Exercises in minibinder design against a DUF3299 protein

The target is a DUF3299 domain-containing protein from Saprospiraceae bacterium.

Target sequence: MIFNLSVVIGINAQSKDMWTTLGLVTFRTSYNPEYMMETKIPKISGAVEKIDGTIIEVEGYIIPLTGQISQSHFMLSKFPQSTCFFCGKAGPETAMQVFMKNNQKVKITERKVKVKGTLLVNPKDASSLLYTLENAEIFEL

Starting binder: EDLFNNNYVRGLRIRDKDDGSEVEADLAFKEKDIVYFFFYDKDGNFKVESVDINDKSFRERIVKR

Folding the sequences together gives this model.
């Protein structure tokens, strides 16, 4: 008689696309007479509020902010540039600024990357885009 | 008044520095003194351009009605 006591270390393959959580935002359109144009004012969800100031990992595509081969400040987009963050259907909730830890330079690539950093949520547009990753580290996939 | 008191706008009309054409920036935002414009030029090519908000050329980039 063989009693098989197997300890199966269950790997909980919890696949979480961070863009799903970051996408839990709505916008209202208002006319801004100061700029004489329509503006979109974000209203973030409680789910996004809970992760503000936390370290997160986000997979996406680098959009360079300059023509230099390597940059320490760039945009990370949910969508490749060719399908475009800006094709009228994508909004600011699908992109973020990235500031690399210690201003480390990152070679620009068109391949999908993973970025780990501290999330800053900016619904009041006091500083920049809706989302920023600070003190970031980058990993190629 | 400062156009970027809020640091983030969509639909801003700008002048493409490469060919002088008027285009709409899909997004513009300011980080410190640097303004970034994200737009498609008249030929449909995606561009990212920047300018220091204190630079004389910044006002030349904004198309007024």
């Amino acid at each position: 008689m063989i009693f098989n006591l197997s300890v199966v270390i269950g790997i909980n393959a919890q696949s979480k696309d961070m863009w799903t959580t970051l996408g839990l935002v709505t916008f209202r359109t208002s006319y801004n007479p100061e700029y004489m144009m329509e503006t979109k004012i974000p209203k973030i969800s409680g789910a996004v509020e809970k992760i503000d100031g936390t370290i997160i990992e986000v997979e996406g595509y680098i959009i360079p902010l300059t023509g230099q081969i390597s940059q320490s400040h760039f945009m990370l987009s949910k969508f490749p540039q060719s399908t475009c963050f800006f094709c009228g259907k994508a909004g600011p909730e699908t992109a973020m600024q990235v500031f690399m830890k210690n201003n480390q330079k990152v070679k620009i690539t068109e391949r999908k990357v993973k970025v780990k950093g501290t999330l800053l949520v900016n619904p009041k547009d006091a500083s920049s885009l809706l989302y920023t990753l600070e003190n970031a580290e980058i990993f190629e996939l | 008044e400062d156009l970027f008191n809020n640091n983030y706008v969509r639909g801003l009309r700008i002048r493409d520095k490469d060919d002088g054409s008027e285009v709409e920036a899909d997004l513009a935002f300011k980080e410190k003194d640097i303004v970034y414009f994200f737009f498609y030029d008249k030929d449909g090519n995606f561009k990212v351009e920047s300018v220091d908000i204190n630079d004389k050329s910044f006002r030349e980039r904004i198309v007024k009605r």

All structures and outcomes here are predicted rather than measured, and real binding may differ.

Problem: What happens to the starting binder with aspartate in place of Glu31, leucine in place of Phe38, histidine in place of Phe46 and serine in place of Val48?

Solution: The candidate ranks worse, with no reliable placement on the target. These are all strand positions. Glu31 originally hydrogen-bonds to target Gln97, while the others cover a hydrophobic patch including target Leu65 and Phe86. Smaller or more polar side chains probably cover it poorly.

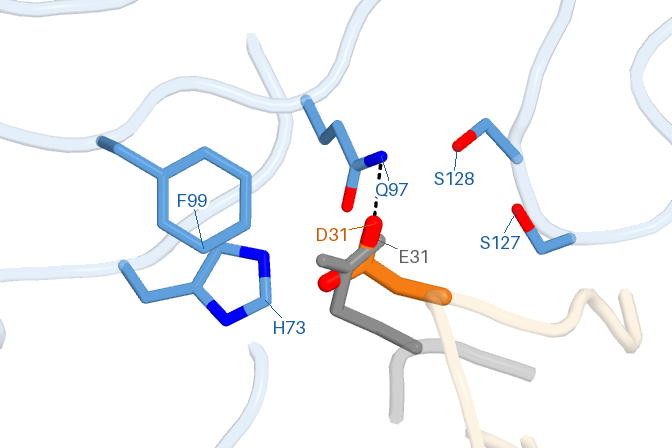
Aspartate in place of Glu31 near target Gln97 and Phe99, with the old side chain gray, the new one orange and target residues blue. Here and below, any dashes link polar atoms that lie close in one sampled model; some don't hold up in repeat predictions, and the text doesn't count them.

Problem: How does the starting binder fare with tyrosine in place of Phe4, isoleucine in place of Val9, asparagine in place of Phe38 and leucine in place of Phe46?

Solution: The predicted loss is large, and the binding geometry is uncertain. In the loop, Phe4 has no steady partner and Val9 touches target Met37. The likelier cause is removing both strand rings from target Phe86.

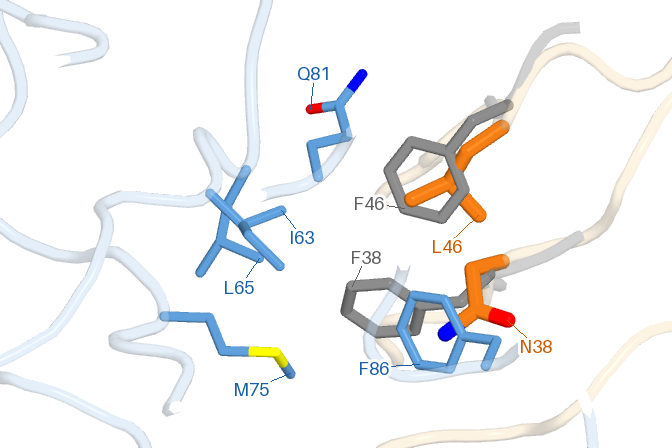
Asparagine in place of Phe38 and leucine in place of Phe46, overlaid on the earlier pose near target Leu65 and Phe86.

Problem: What about isoleucine in place of Phe29 and leucine in place of Phe38?

Solution: The modelled interface deteriorates sharply, leaving no dependable pose. Phe29, on the second strand, normally meets target Gln97 and Leu129. Both replacements are hydrophobic, so size or flatness seems to matter too.

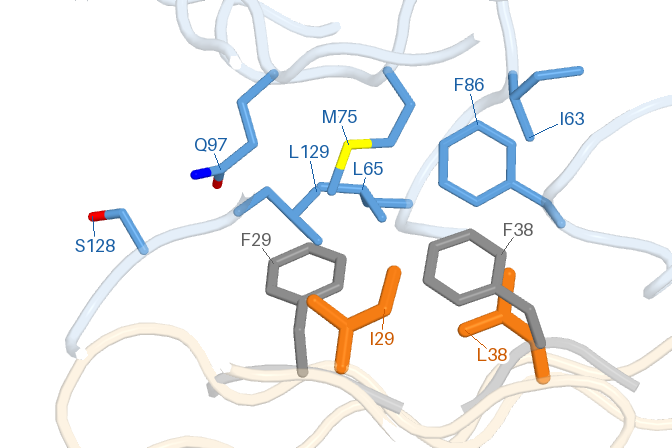
Isoleucine in place of Phe29 and leucine in place of Phe38, near target Met75, Phe86 and Leu129.

Problem: What follows from methionine in place of Leu27 and tyrosine in place of Glu31, both on the second strand?

Solution: This candidate ranks better and becomes the best design so far. Met27 keeps target Phe85 and Phe86 but leaves Leu129. Tyr31 trades the hydrogen bond to target Gln97 for packing against His73, Gln97 and Phe99. A broad ring plausibly suits that partly aromatic surface, though either mutation could be responsible.

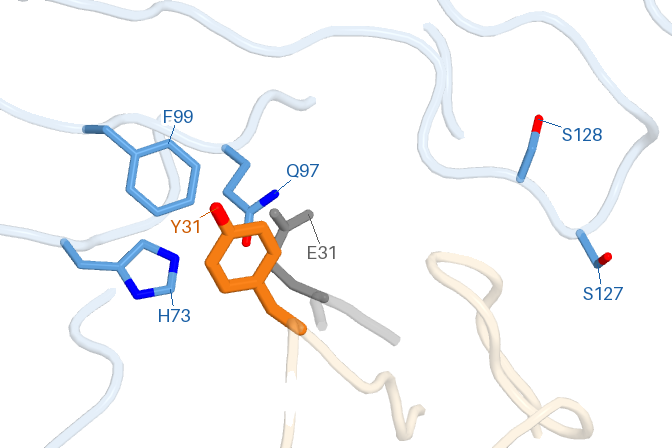
Tyrosine in place of Glu31, near target His73, Gln97 and Phe99.

Problem: Building on that design, what do phenylalanine in place of Tyr8 and histidine in place of Phe38 do?

Solution: They bring a large predicted loss and no trustworthy pose. Loop residue Tyr8 lies against target Phe85 and Pro92, and phenylalanine preserves its ring. Suspicion falls more on putting polar histidine beside target Leu65 and Phe86.

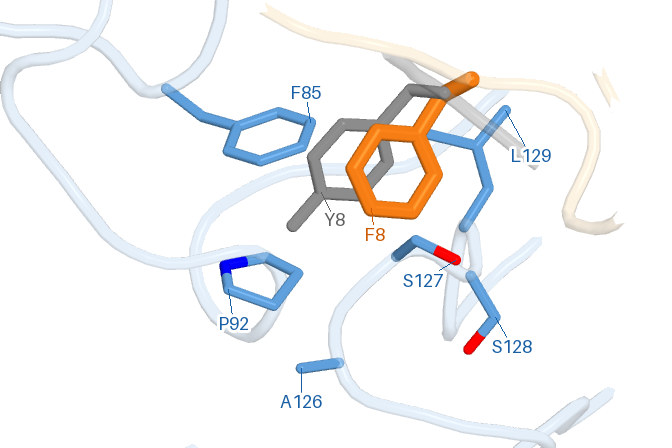
Phenylalanine in place of Tyr8, overlaid on the earlier pose near target Phe85 and Pro92.

Problem: What comes of arginine in place of Tyr8, glutamate in place of Arg10, leucine in place of Phe29 and isoleucine in place of Phe38?

Solution: The candidate ranks far worse and cannot be placed with confidence. It removes rings that pack against the target, along with loop residue Arg10, which hydrogen-bonds to the backbone of target Phe85. Any of these could matter.

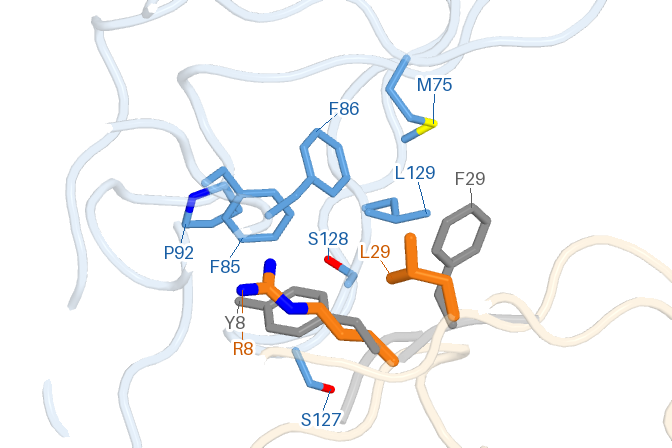
Arginine in place of Tyr8 and leucine in place of Phe29, overlaid on the earlier pose near target Met75, Pro92 and Leu129.

Problem: How does the binder respond to glycine in place of Asn6, histidine in place of Asn7, proline in place of Arg13 and arginine in place of Lys30?

Solution: The modelled interface improves greatly, the binder shifts, and this becomes the best design so far. In the loop, Asn7 only rested on target Ser127. His7 packs among target Pro42, Pro123, Leu129 and Leu130 and hydrogen-bonds to the backbone of Asn122, Pro123, Asp125 and Ser128. Its polar ring suits both jobs, and flexible Gly6 may help it settle.

On the strands, Arg30 gains contact with target Ser127 and a backbone hydrogen bond to Ser128, while Pro13 only grazes target Met37. His7 looks central, but no candidate tests it alone.

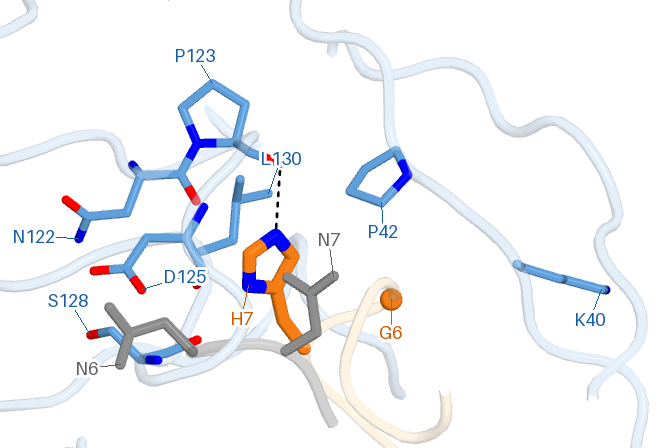
Histidine in place of Asn7 and glycine in place of Asn6 near target Pro42, Asn122 and Asp125, with the old binder overlaid on the new pose.

Problem: From this design, what results from asparagine in place of Pro13 and leucine in place of Phe38?

Solution: It ranks far worse. Position 13 gives up only a marginal contact. Phe38, on the third strand, spans target Ile63, Leu65, Met75 and Phe86, whereas leucine reaches just Met75, probably underfilling the patch.

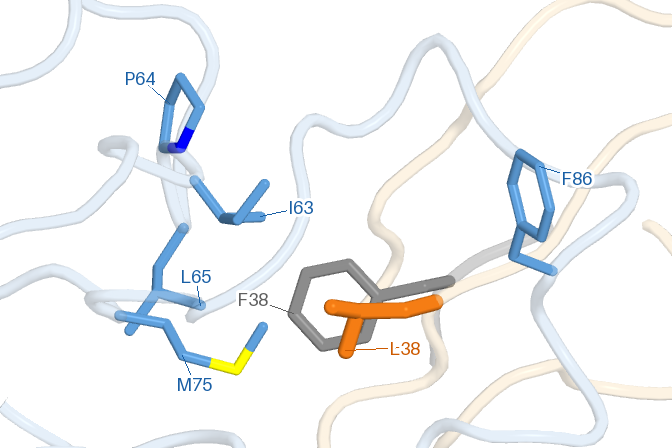
Leucine in place of Phe38, near target Ile63, Leu65, Met75 and Phe86.

Problem: What is the effect of leucine in place of Phe29 and lysine in place of Arg65?

Solution: A large loss is predicted. The binder's last residue brushes target Met36 either way. Leu29 keeps target Leu129 but loses Leu65, Met75 and Gln97, suggesting that the ring is needed to bridge them.

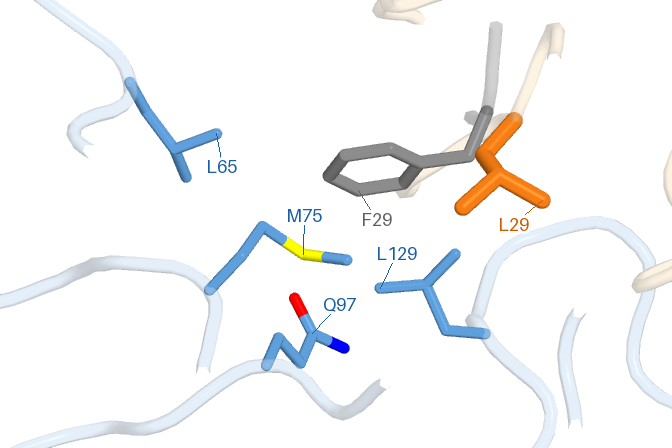
Leucine in place of Phe29, near target Leu65, Met75, Gln97 and Leu129.

Problem: What happens with tyrosine in place of Met27 and histidine in place of Tyr31?

Solution: The modelled interface deteriorates markedly and the binder moves. Tyr27 gains target Phe85 and Leu129 but loses Met75, while His31 gains target His73 but loses Gln97 and Ser128. The reshaped strand may pull binder His7 away from target Asp125.

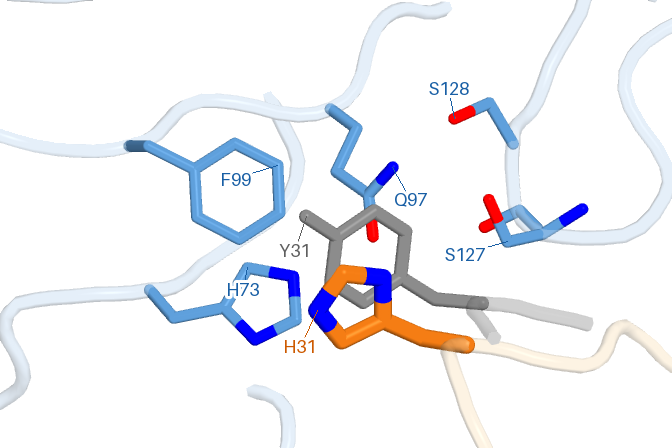
Histidine in place of Tyr31, near target His73, Gln97 and Phe99.

Problem: What about phenylalanine in place of Leu3, histidine in place of Leu12, aspartate in place of Pro13 and glutamine in place of Arg30?

Solution: The candidate ranks far worse, in a shifted pose. Loop position 3 leaves target Tyr35, and first-strand positions 12 and 13 leave target Met37, perhaps because polar side chains suit methionine poorly. Gln30 loses the backbone bond to target Ser128.

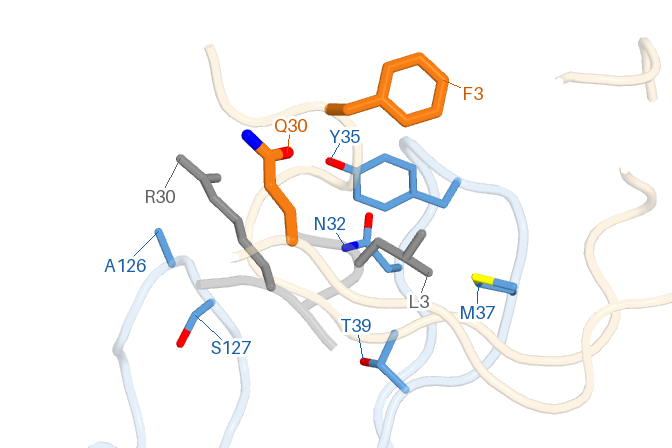
Glutamine in place of Arg30 and phenylalanine in place of Leu3, near target Tyr35 and Ser127.

Problem: How do lysine in place of Gly6, leucine in place of Asp26, tryptophan in place of Arg30 and tyrosine in place of Phe46 fare?

Solution: Together they give a large predicted loss and displace the binder. Strand positions 26 and 46 exchange target Phe86 for Cys87, and Trp30 finds no steady partner. Binder His7 loses target Pro42 and Asn122, possibly disturbed by the neighbouring lysine.

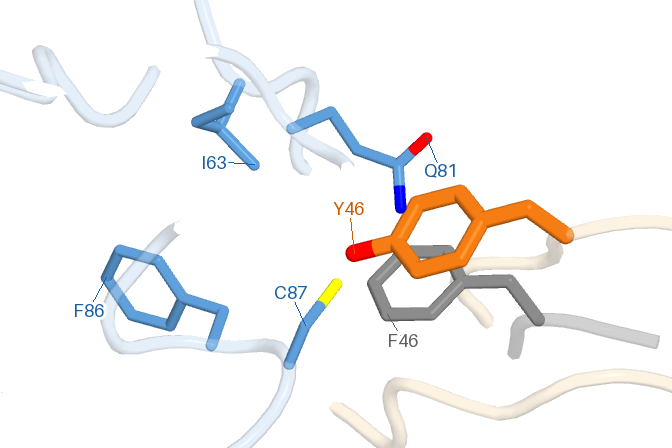
Tyrosine in place of Phe46, near target Gln81, Phe86 and Cys87.

Problem: What follows from phenylalanine in place of Arg30, phenylalanine in place of Tyr31, leucine in place of Phe46 and isoleucine in place of Val48?

Solution: The ranking is far worse, with no reliable pose to inspect. The original strand residues meet the target's polar Ser127 and Ser128 as well as Phe86 and Leu65. Making them more uniformly hydrophobic may suit this mixed surface poorly.

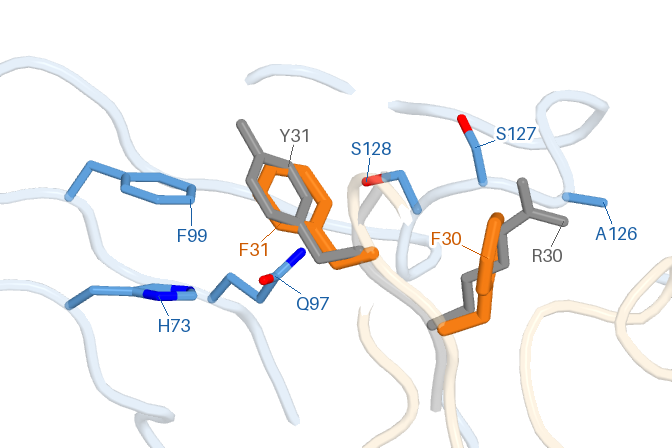
Phenylalanine in place of both Tyr31 and Arg30, near target Phe99, Ser127 and Ser128.

Problem: What results from tyrosine in place of Arg10, tryptophan in place of Phe29, asparagine in place of Lys32 and tyrosine in place of Phe38?

Solution: The modelled interface deteriorates badly. Tyr10 loses arginine's hydrogen bonds to the backbone of target Phe86, Cys87 and Ala90. Trp29 trades target Gln97 for Phe86, and loop residue Asn32 keeps its backbone bond to target Ser127. Tyr38 retains only target Phe86, perhaps because its hydroxyl fits the hydrophobic patch poorly.

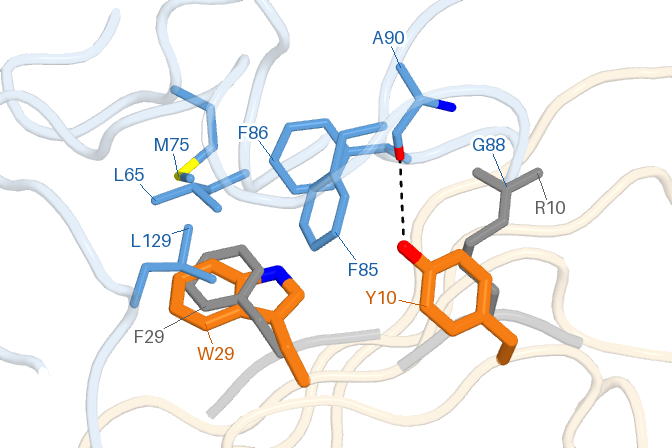
Tyrosine in place of Arg10 and tryptophan in place of Phe29, near target Met75, Phe86 and Ala90.

Problem: What do phenylalanine in place of Tyr8, methionine in place of Arg10, histidine in place of Leu12 and glutamate in place of Arg30 do?

Solution: They produce a large predicted loss. Phe8 loses target Ala90 and Ala95, and methionine cannot supply arginine's side-chain hydrogen bonds, which probably loosens the binder's loop. His12 still touches target Met37, and Glu30 hydrogen-bonds to target Ser127.

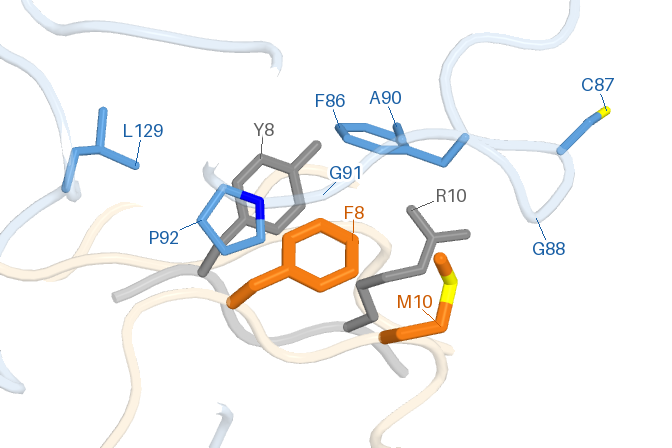
Phenylalanine in place of Tyr8 and methionine in place of Arg10, near target Cys87, Ala90 and Pro92.

Problem: What comes of aspartate in place of Glu1, glutamine in place of Gly6, alanine in place of Val48 and phenylalanine in place of Arg65?

Solution: This candidate ranks far worse. The binder's end residues contribute little contact either way, and Ala48 still meets target Leu65. Gln6 forms a backbone bond with target Leu129, but the pose shifts and binder His7 loses target Pro42 and Asn122. The loop may need glycine's flexibility.

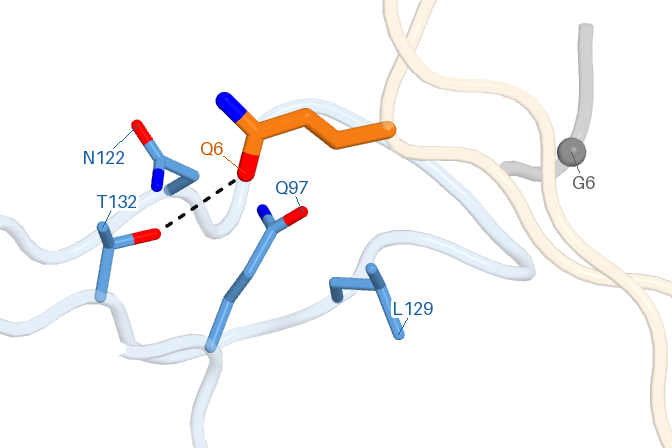
Glutamine in place of Gly6 near target Asn122 and Leu129, with the old binder overlaid on the new pose.

Problem: What happens with asparagine in place of Phe29 and leucine in place of Arg59?

Solution: The predicted loss is large and the pose uncertain. Small, polar asparagine is an unlikely match for target Leu65, Met75 and Leu129. Leucine also removes the salt bridge from the binder's helix to target Glu34.

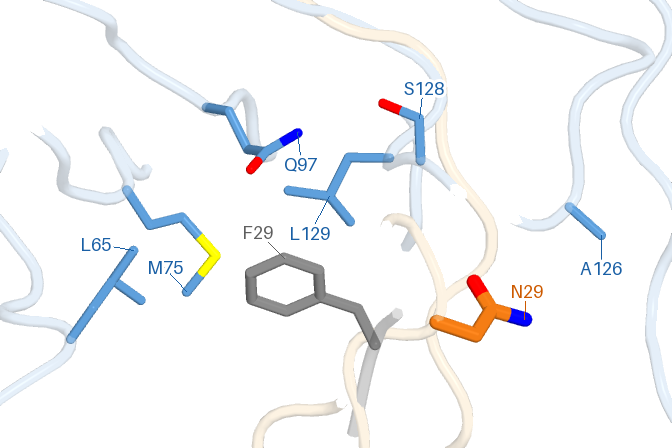
Asparagine in place of Phe29, overlaid on the earlier pose near target Leu65, Met75 and Leu129.

Problem: How does the loop respond to valine in place of both Gly6 and Tyr8?

Solution: The modelled interface deteriorates steeply and the binder shifts. Val8 meets target Phe85 instead of the surface around Pro92, and binder His7 loses target Pro42. Branched valines may restrict the loop while offering less surface than tyrosine.

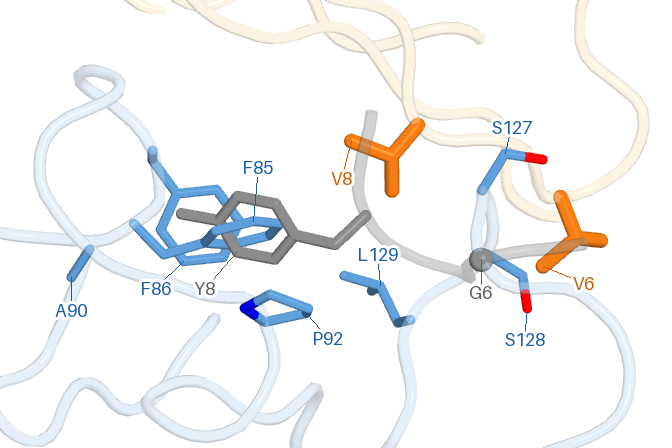
Valine in place of both Tyr8 and Gly6, near target Phe85, Pro92 and Ser127.

Problem: What about glutamate in place of Asp26 and threonine in place of Tyr31?

Solution: It ranks far worse. Glu26 stays against target Phe86. Thr31 hydrogen-bonds to target Gln97 and Ser127 but abandons Phe99, while binder His7 loses its bonds to target Asn122 and Pro123. The new polar contacts apparently do not compensate.

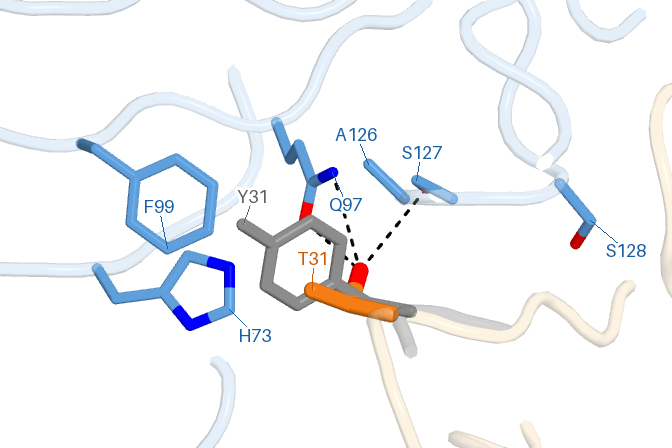
Threonine in place of Tyr31, near target Gln97, Phe99 and Ser127.

The best design overall carries Gly6, His7, Pro13, Met27, Arg30 and Tyr31, and ranks far better than the start, with a confidently predicted interface.

Final binder: EDLFNGHYVRGLPIRDKDDGSEVEADMAFRYKDIVYFFFYDKDGNFKVESVDINDKSFRERIVKR

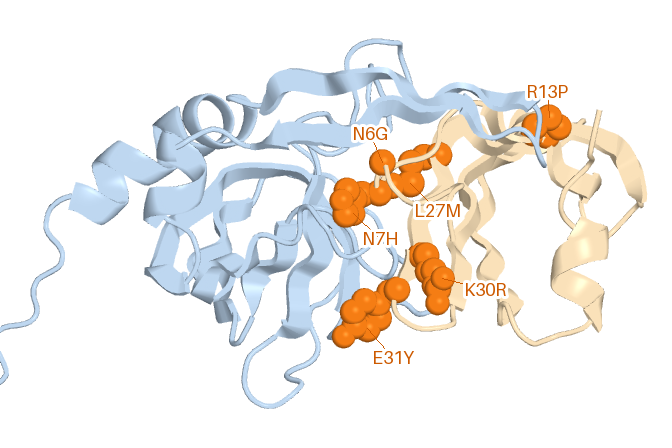
The final complex, with the target pale blue, the binder pale orange and side chains that differ from the start as orange spheres.

Because mutations always come in groups, individual preferences are inferences. On the binder's strands, the predictions favor phenylalanine at 29, 38 and 46 over the hydrophobic patch around target Leu65, Met75 and Phe86, with flexible Met27 alongside. They also favor Tyr31 against target Gln97 and Phe99, and Arg30 beside target Ser127.

In the binder's loop, they favor glycine at 6, histidine at 7 to bond with the target backbone around Asn122 to Ser128, tyrosine at 8 against target Pro92, and arginine at 10 to bond with the backbone near target Cys87. Avoid shrinking the central rings or making them polar, adding a side chain at 6, or accepting new contacts that dislodge His7.